# Nanobody substitutions against an ATP-grasp domain-containing protein

Target, an ATP-grasp domain-containing protein from Flavobacteriales: MKNIIALSPMYTEDSNNLKKASLNSPYELSRFNAKWNVPEEFRADLIAVYGEDIYAEIVAEQCNLILTKPDNNWLSKISEEFTKRKISYGQLKDFLHEENIFIKCSDFKNFKAGVFNKVTNIKGFDTLDLENTVFTSEVVEWELEVRCFVLNNEIKTYSSYWRNNAFDTNPLSETEEKDLFEFFNNFMKNYSETLPKAIVLDFGIIKEKGWALIEANPAWCSGLYDCDAEKALEVVVQSCIKN

Starting nanobody (numbered sequentially, not by an antibody scheme): QVQLVESGGGLVQPGGSLRLSCAASGFDLDEEEFIFMGWFRQAPGQGLEAVAAILIQSGSTYYADSVKGRFTISRDNSKNTLYLQMNSLRAEDTAVYYCAAEVLDDDDEDDSLTYWGQGTLVTVSS

Predicted starting complex, target first:
């Protein structure tokens, strides 16, 4: 009997690509007829999930999965040597005086990350819980952004997703790839023990500052861009732990 | 922009019924990026528990095992309102009930935003 991976009933391009890739794998990917309730007869064999945060948590509860992810404040613990920008972590109320600052949610994503001239310019600010935690940083310009699916301290597959102020999945040059892997190896030498074995790491080039860490994301909810779906699938599976 | 407002909580005896409402504003329920709406609850000193949800595109429903057969989720798209009909209430249903909605980020398909209401208290007690 094959081990089962649950797919969110949202038929995204990424989830469809993972389902196609599973045909060459020991796994069975199922959307359970577009239902969030996993039938009891399948729960013992269900070992991983791919989909949106809330969907994944509901399936994990039904099936006794642990969804591995970085600590909520992980990004603020990373040396400026690797982030190339000052990053702060705290409650939204702690940053109300700031101007021209980048802000993103650290836990629950209830506003869109971005650059704000004033913190009160966040859309829906009057409805936000000011005690929610956020990351803030100085404003930087990203020339290139690359997503890496990582397992056991190795990049298994990667894809660019941003270049020249636009979405772009064109391949890296040989020099860019060499520099990415060198930066990755140096980063992991310092921080591998702070991360799950299966993780998504985004790296990029900040204008006039060079390669930098952007963020870490759980693999079970991360988009693929132009990554190899067969390699990404195994990282997704390994990001979930059956109890 | 997006706002969820719960109502309908209160004190009720065991075996009684309540109907919770969640009025949504600031988004269109037929948007392509809209994923689900649902109800979550938190009893004192406990973590958040998913109670019931509707997947918007398919209309499929989810219920926690603890509430199946007693609770019914529904929506009225003409009023942008989600309902939770709670029947045969028990003391263990006492909690703050939150409405939530999840929408895909239109700039990043692997990202989503979750909006939460302020919560409404349900107390089941003699």
């Amino acid at each position: 009997m094959k081990n089962i991976i649950a797919l969110s009933p949202m038929y995204t391009e990424d989830s469809n690509n993972l389902k196609k890739a599973s045909l060459n794998s020991p796994y069975e990917l199922s959307r359970f007829n577009a239902k969030w309730n996993v039938p009891e007869e399948f729960r013992a064999d269900l070992i991983a999930v791919y989909g949106e945060d809330i969907y994944a948590e509901i399936v994990a509860e039904q099936c006794n999965l642990i969804l591995t992810k970085p600590d909520n404040n992980w990004l603020s613990k990373i040396s400026e040597e690797f982030t190339k920008r000052k990053i702060s972590y705290g409650q939204l109320k702690d940053f109300l005086h700031e101007e021209n600052i980048f802000i993103k949610c650290s836990d629950f994503k209830n506003f869109k990350a971005g650059v704000f001239n004033k913190v009160t310019n966040i859309k829906g600010f009057d409805t936000l819980d000011l005690e929610n935690t956020v990351f803030t940083s100085e404003v930087v310009e990203w020339e290139l952004e690359v997503r890496c699916f990582v397992l056991n301290n190795e990049i298994k597959t990667y894809s660019s997703y941003w270049r020249n102020n636009a979405f772009d999945t064109n391949p890296l040059s040989e020099t860019e790839e060499k520099d990415l892997f060198e930066f990755f190896n140096n980063f992991m030498k310092n921080y591998s023990e702070t991360l799950p074995k299966a993780i998504v790491l985004d790296f990029g080039i900040i204008k006039e500052k060079g390669w930098a860490l952007i963020e870490a994301n759980p693999a079970w909810c991360s988009g693929l861009y132009d990554c190899d779906a067969e390699k990404a699938l195994e990282v997704v599976v390994q990001s979930c732990i059956k109890n | 922009q997006v706002q969820l407002v719960e109502s309908g909580g209160g004190l009720v005896q065991p075996g009684g019924s309540l109907r919770l409402s969640c009025a949504a504003s600031g988004f269109d329920l037929d948007e392509e990026e809209f994923i689900f709406m649902g109800w979550f609850r938190q009893a004192p000193g406990q973590g958040l528990e998913a109670v019931a949800a509707i997947l918007i595109q398919s209309g499929s429903t989810y219920y926690a095992d603890s509430v199946k057969g007693r609770f019914t989720i529904s929506r009225d798209n003409s009023k942008n309102t989600l309902y939770l009909q709670m029947n045969s209430l028990r003391a263990e249903d006492t909690a703050v009930y939150y409405c939530a909605a999840e929408v895909l980020d239109d700039d990043d398909e692997d990202d989503s935003l979750t909006y939460w209401g302020q919560g409404t208290l349900v107390t089941v007690s003699s």

Every structure and binding effect here is a computed prediction, not a measurement.

## Design 1: Phe36 to Met, Leu55 to Ser

Binder Phe36 in CDR1 becomes Met, and Leu55 in CDR2 becomes Ser. Their original contacts are unknown because the starting nanobody cannot be placed reliably on the target. Predicted affinity is about the same, so the start is retained. Both new residues touch target Trp36, and Met36 also meets target Ile54, but these contacts bring no clear benefit.

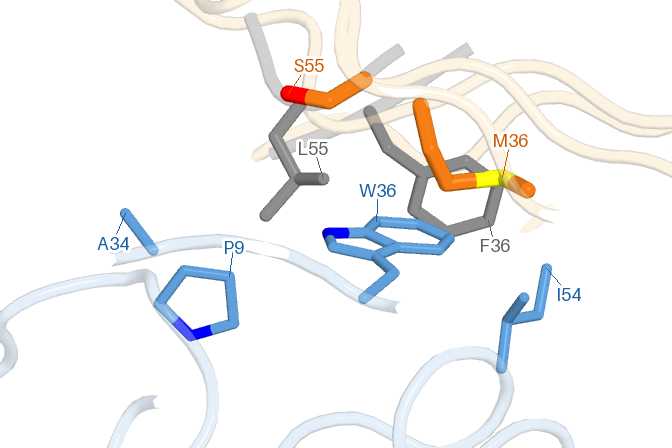
Phe36 to Met and Leu55 to Ser, with old side chains gray, new ones orange, and target Pro9, Ala34, Trp36 and Ile54 blue. The close-ups each come from a single predicted structure, whose polar contacts are dashed; the discussion ignores those that don't recur across predictions.

## Design 2: Gln57 to Asp

In CDR2, binder Gln57, which has no defined partner, becomes the shorter, acidic Asp. This design scores below the start and is dropped. Its placement remains uncertain, so no contact explains the decline.

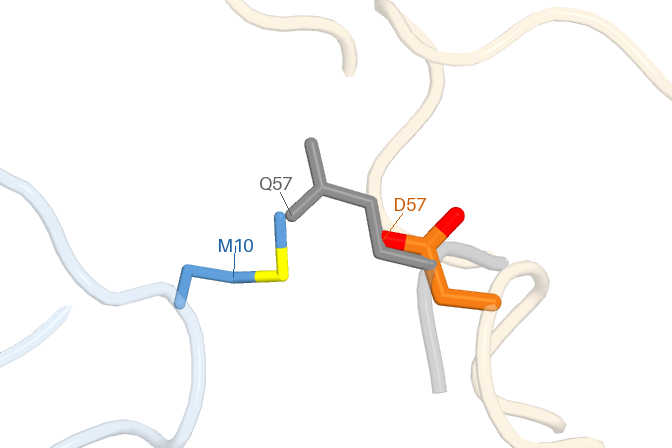
Gln57 to Asp, shown with target Met10.

## Design 3: Ala53 to Ile, Leu113 to Arg

Binder Ala53 in CDR2 becomes Ile, and Leu113 in CDR3 becomes Arg; neither has established contacts. Predicted affinity is lower than for the start, which stays. Again there is no dependable binding geometry, and neither substitution can be singled out.

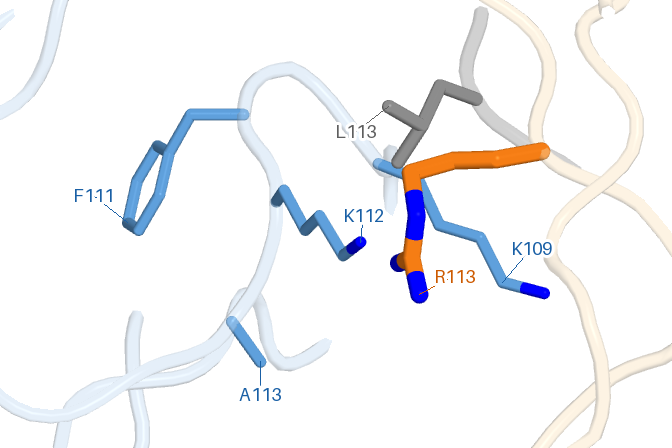
Leu113 to Arg, shown with target Lys109, Phe111, Lys112 and Ala113.

## Design 4: Phe36 to Ile, Leu55 to Phe

Binder Phe36 and Leu55, still without known partners, now become Ile and Phe. The design scores far above the start and becomes the best design so far.

Ile36 sits against target Trp36, Glu52, Ile54 and Tyr55, while Phe55 meets target Pro9, Met10, Trp36 and Tyr55. A branched aliphatic chain and an aromatic ring probably cover this largely hydrophobic patch more fully than the Met and Ser of design 1. The credit belongs to the pair.

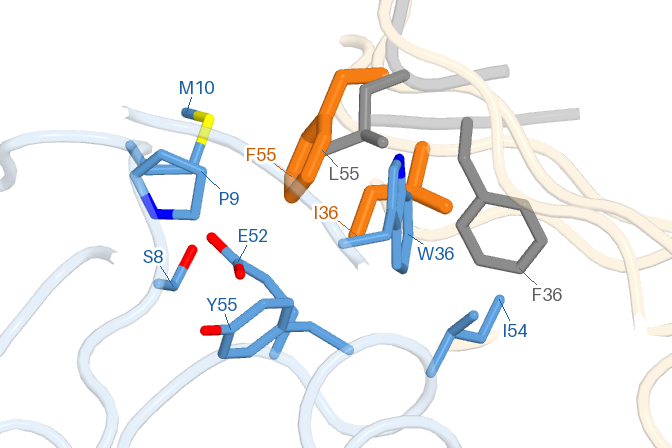
Phe36 to Ile and Leu55 to Phe, with target residues including Pro9, Trp36, Ile54 and Tyr55.

## Design 5: Asp108 to Trp, Tyr115 to Glu

In CDR3, binder Asp108, hydrogen-bonded to target Tyr225, becomes Trp. Binder Tyr115, lying against target Lys109, Phe111 and Lys112, becomes Glu. Predicted affinity is lower than for design 4, and both are discarded.

Trp108 reaches target Trp162 and Phe167, while Glu115 only grazes target Lys109. Losing the hydrogen bond, the tyrosine packing or both may outweigh the gains, which include a salt bridge from binder Asp107 to target Lys112.

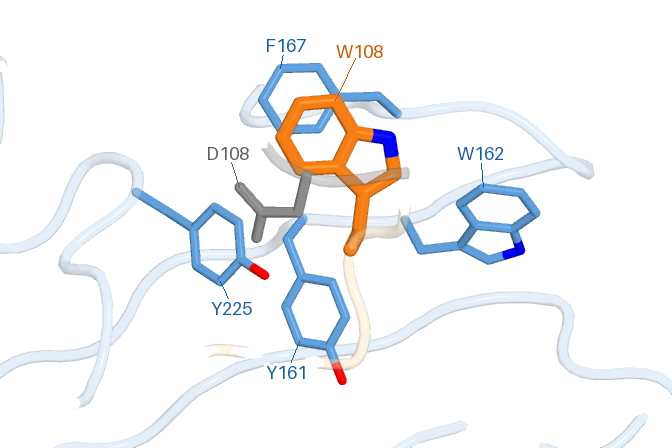
Asp108 to Trp, with target Tyr161, Trp162, Phe167 and Tyr225.

## Design 6: Leu104 to Pro

Pro replaces binder Leu104, a CDR3 residue with no consistent target contact. The result scores above design 4 and is carried forward. Pro104 rests on target Met10. Binder Phe34 gains target Pro9 and Met10, while binder Ile35 loses target Met10 and Glu52. Proline restricts the backbone and may hold the loop in a shape that suits this surface.

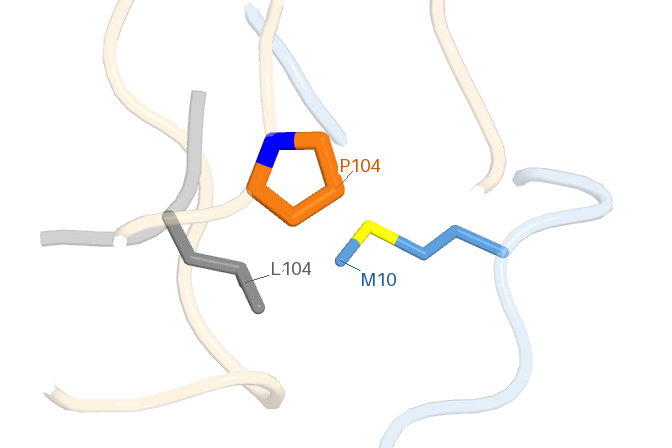
Leu104 to Pro, with target Met10.

## Design 7: Tyr62 to Trp

Binder Tyr62 in CDR2, which touches target Trp36, Ile58 and Gln62, becomes Trp. Predicted affinity is higher than for design 6, making this the best design so far. Trp62 keeps those partners and adds target Glu61, so the larger ring probably covers the target helix more completely. Elsewhere, binder Gln1 and Gln3 pick up target Gly124 and Thr127, respectively, which may also contribute.

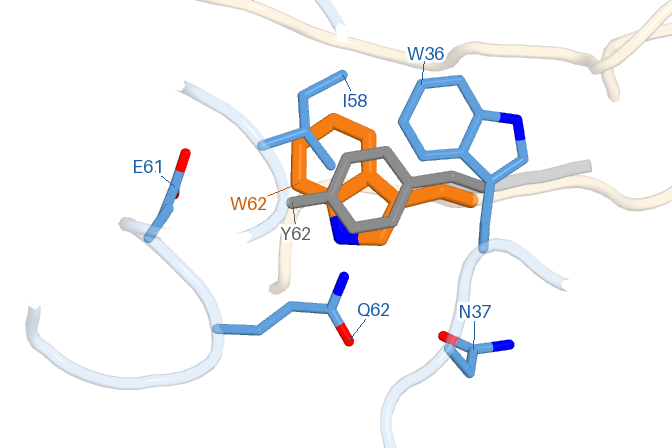
Tyr62 to Trp, with target Trp36, Asn37, Ile58, Glu61 and Gln62.

## Design 8: Asp111 to Glu

Binder Asp111 in CDR3, salt-bridged to target Lys109, is lengthened to Glu. The design scores about level with design 7, which is retained. Glu111 loses the bridge and only brushes target Met10, suggesting that this particular charge pair adds little.

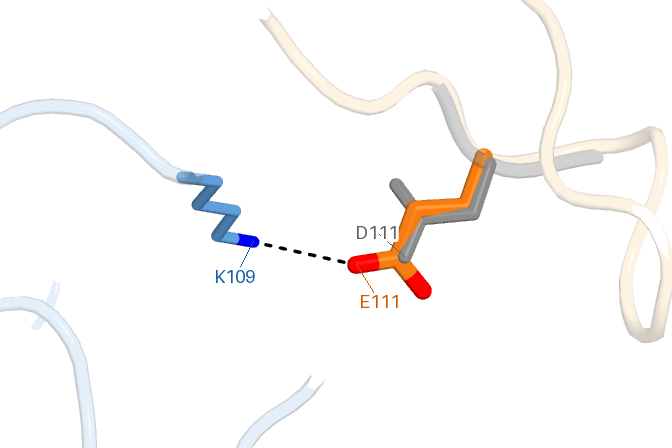
Asp111 to Glu, with target Lys109.

## Design 9: Ile54 to Phe

Binder Ile54 in CDR2, in marginal contact with target Trp36, becomes Phe. Predicted affinity is far lower than for design 7. Phe54 finds no lasting partner, and binder Ile36, Ala53 and Phe55 lose target Tyr55, Trp36 and Ala34, respectively. The isoleucine may support the loop's shape in a way that a bulky ring cannot.

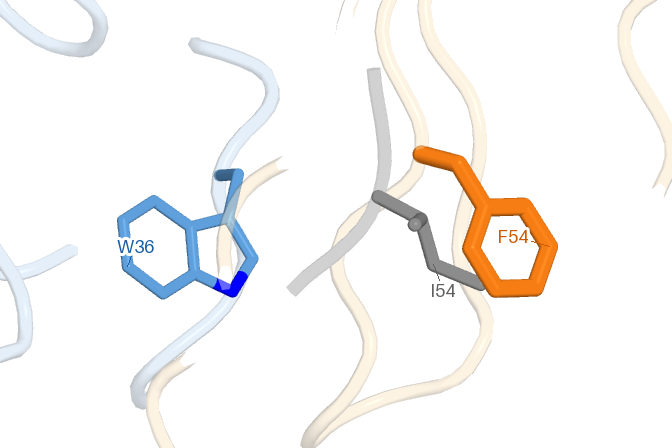
Ile54 to Phe, with target Trp36.

## Design 10: Phe34 to Arg, Asp110 to Glu

Binder Phe34 in CDR1, lying on target Pro9 and Met10, becomes Arg. Binder Asp110 in CDR3, which touches target Thr12 and hydrogen-bonds to the backbone of target Glu13, becomes Glu. Together they score below design 7.

Arg34 forms a salt bridge with target Glu52 but leaves target Pro9. Glu110 hydrogen-bonds to the backbone of target Glu13 and Asp14, close to their negative charges. Binder Ser58 and Ser60 also lose hydrogen bonds to the target backbone. Repulsion and these losses may outweigh the new bonds, though the substitutions' effects cannot be separated.

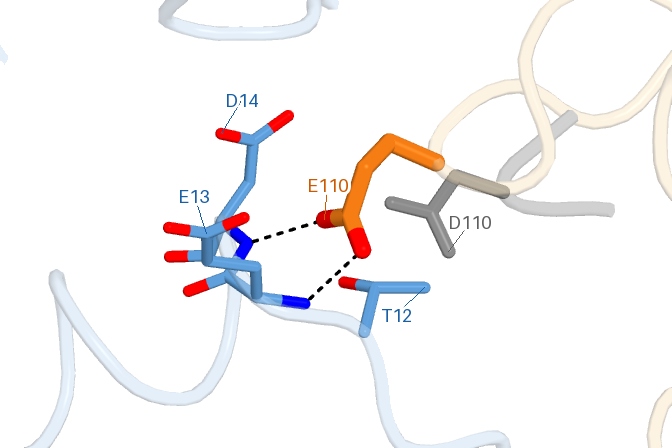
Asp110 to Glu, with target Thr12, Glu13 and Asp14.

## Design 11: Ser60 to Ile

Ile replaces binder Ser60 in CDR2, which hydrogen-bonds to target Trp36 through both backbone and side chain. Relative to design 7, predicted affinity is lower. Ile60 keeps only the bond made by its backbone, and the nanobody shifts on the target. The missing hydroxyl is a likely cause, perhaps along with the added bulk.

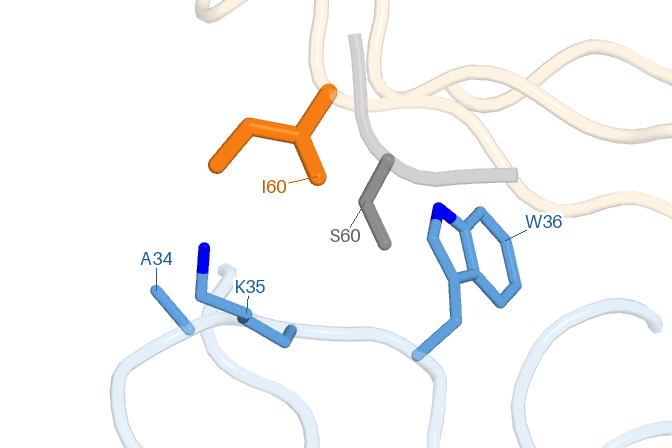
Ser60 to Ile, with target Ala34, Lys35 and Trp36.

## Design 12: Trp62 to Val

Binder Trp62, spanning target Trp36, Ile58, Glu61 and Gln62, becomes Val. This scores far below design 7. Val62 touches target Asn37, Ile58 and Gln62 but misses Trp36 and Glu61, and binder Phe55 loses target Pro9 and Ala34. With Trp ahead of Tyr and Val far behind Trp, the position appears to reward a broad aromatic surface.

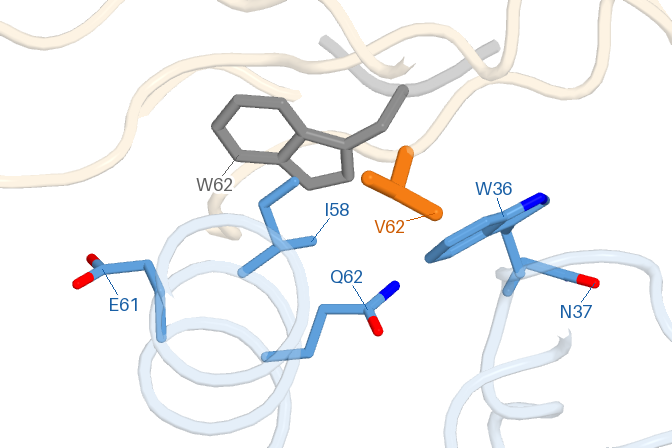
Trp62 to Val, with target Trp36, Asn37, Ile58, Glu61 and Gln62.

## Design 13: Phe55 to Ile, Asp107 to Tyr

Binder Phe55, now contacting target Pro9, Ala34, Lys35, Trp36 and Tyr55, becomes Ile. Binder Asp107 in CDR3, salt-bridged to target Lys112, becomes Tyr. Predicted affinity is much lower than for design 7. Ile55 retains only target Trp36, and Tyr107 has no stable partner. Reduced packing, the missing charge pair or both could be responsible.

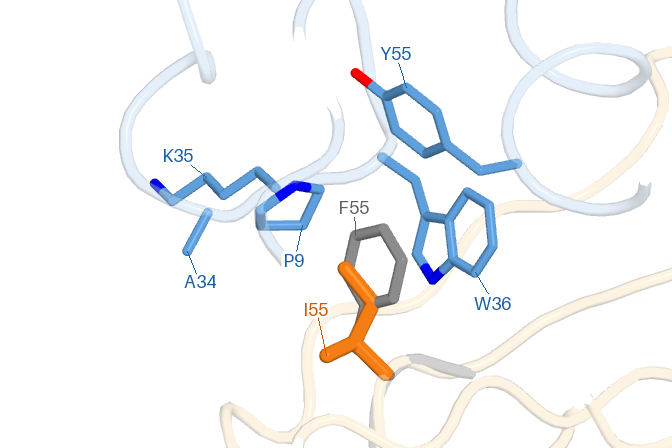
Phe55 to Ile, with target Pro9, Ala34, Lys35, Trp36 and Tyr55.

## Design 14: Phe55 to Ser, Pro104 to Leu

Binder Phe55, on that same patch, becomes Ser, and binder Pro104, on target Met10, reverts to Leu. The pair scores far below design 7. Ser55 touches only target Trp36, Leu104 loses target Met10, and the nanobody changes position. Design 6 suggests that the reversion accounts for some of the decline, and removing the ring probably adds to it.

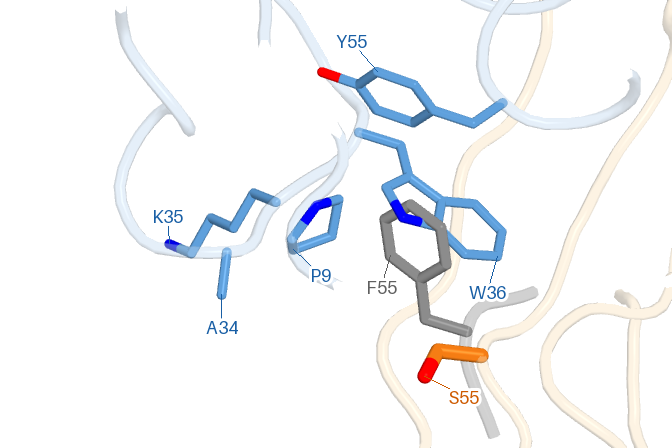
Phe55 to Ser, with target Pro9, Ala34, Lys35, Trp36 and Tyr55.

## Design 15: Asp105 to Tyr

Binder Asp105 in CDR3, which lies against target Lys112 and forms a salt bridge with it, becomes Tyr. Predicted affinity is far lower than for design 7. Tyr105 hydrogen-bonds to the lysine, but the nanobody moves, and its Gln1 and Gln3 lose target Gly124 and Thr127. A neutral hydrogen bond seems a poor replacement for this charge pair.

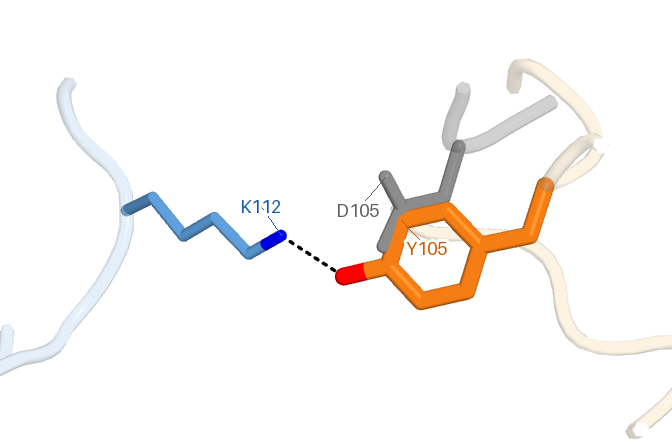
Asp105 to Tyr, with target Lys112.

## The best design overall

Design 7 is the best overall and scores far above the start. It carries Phe36 to Ile, Leu55 to Phe, Tyr62 to Trp and Leu104 to Pro, and its interface is predicted with confidence.

Final sequence: QVQLVESGGGLVQPGGSLRLSCAASGFDLDEEEFIIMGWFRQAPGQGLEAVAAIFIQSGSTWYADSVKGRFTISRDNSKNTLYLQMNSLRAEDTAVYYCAAEVPDDDDEDDSLTYWGQGTLVTVSS

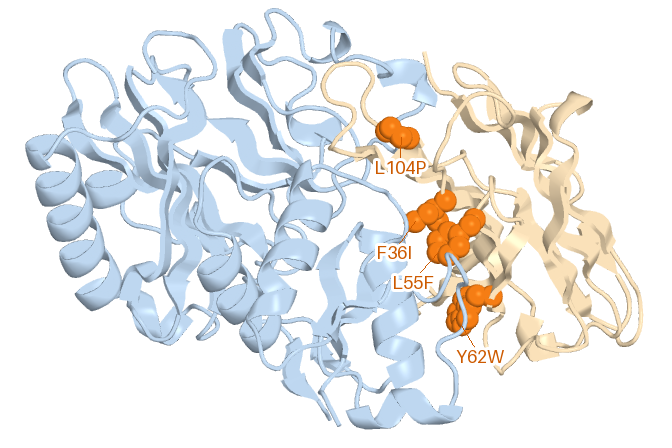
The whole final complex, with the target pale blue, the binder pale orange and side chains that differ from the start as orange spheres.

## What this target wants from a binder

The predictions favor hydrophobic coverage around target Trp36, from Pro9 and Met10 to the helix bearing Ile54, Tyr55 and Ile58. On the binder, that means branched Ile36 together with aromatic Phe55, and a large ring at position 62. They also favor binder Pro104 against target Met10, a small hydroxyl side chain at binder position 60, and an acidic residue at 105 facing target Lys112. Binder Asp107 pairs with the same lysine, although its contribution is not isolated.

The predictions disfavor shrinking binder Trp62, putting a ring at binder position 54, or replacing binder Ser60 or Asp105 with a bulkier, uncharged residue. Both paired designs that remove binder Phe55 also fare poorly. New contacts elsewhere appear to be a poor trade when they loosen the packing around target Trp36.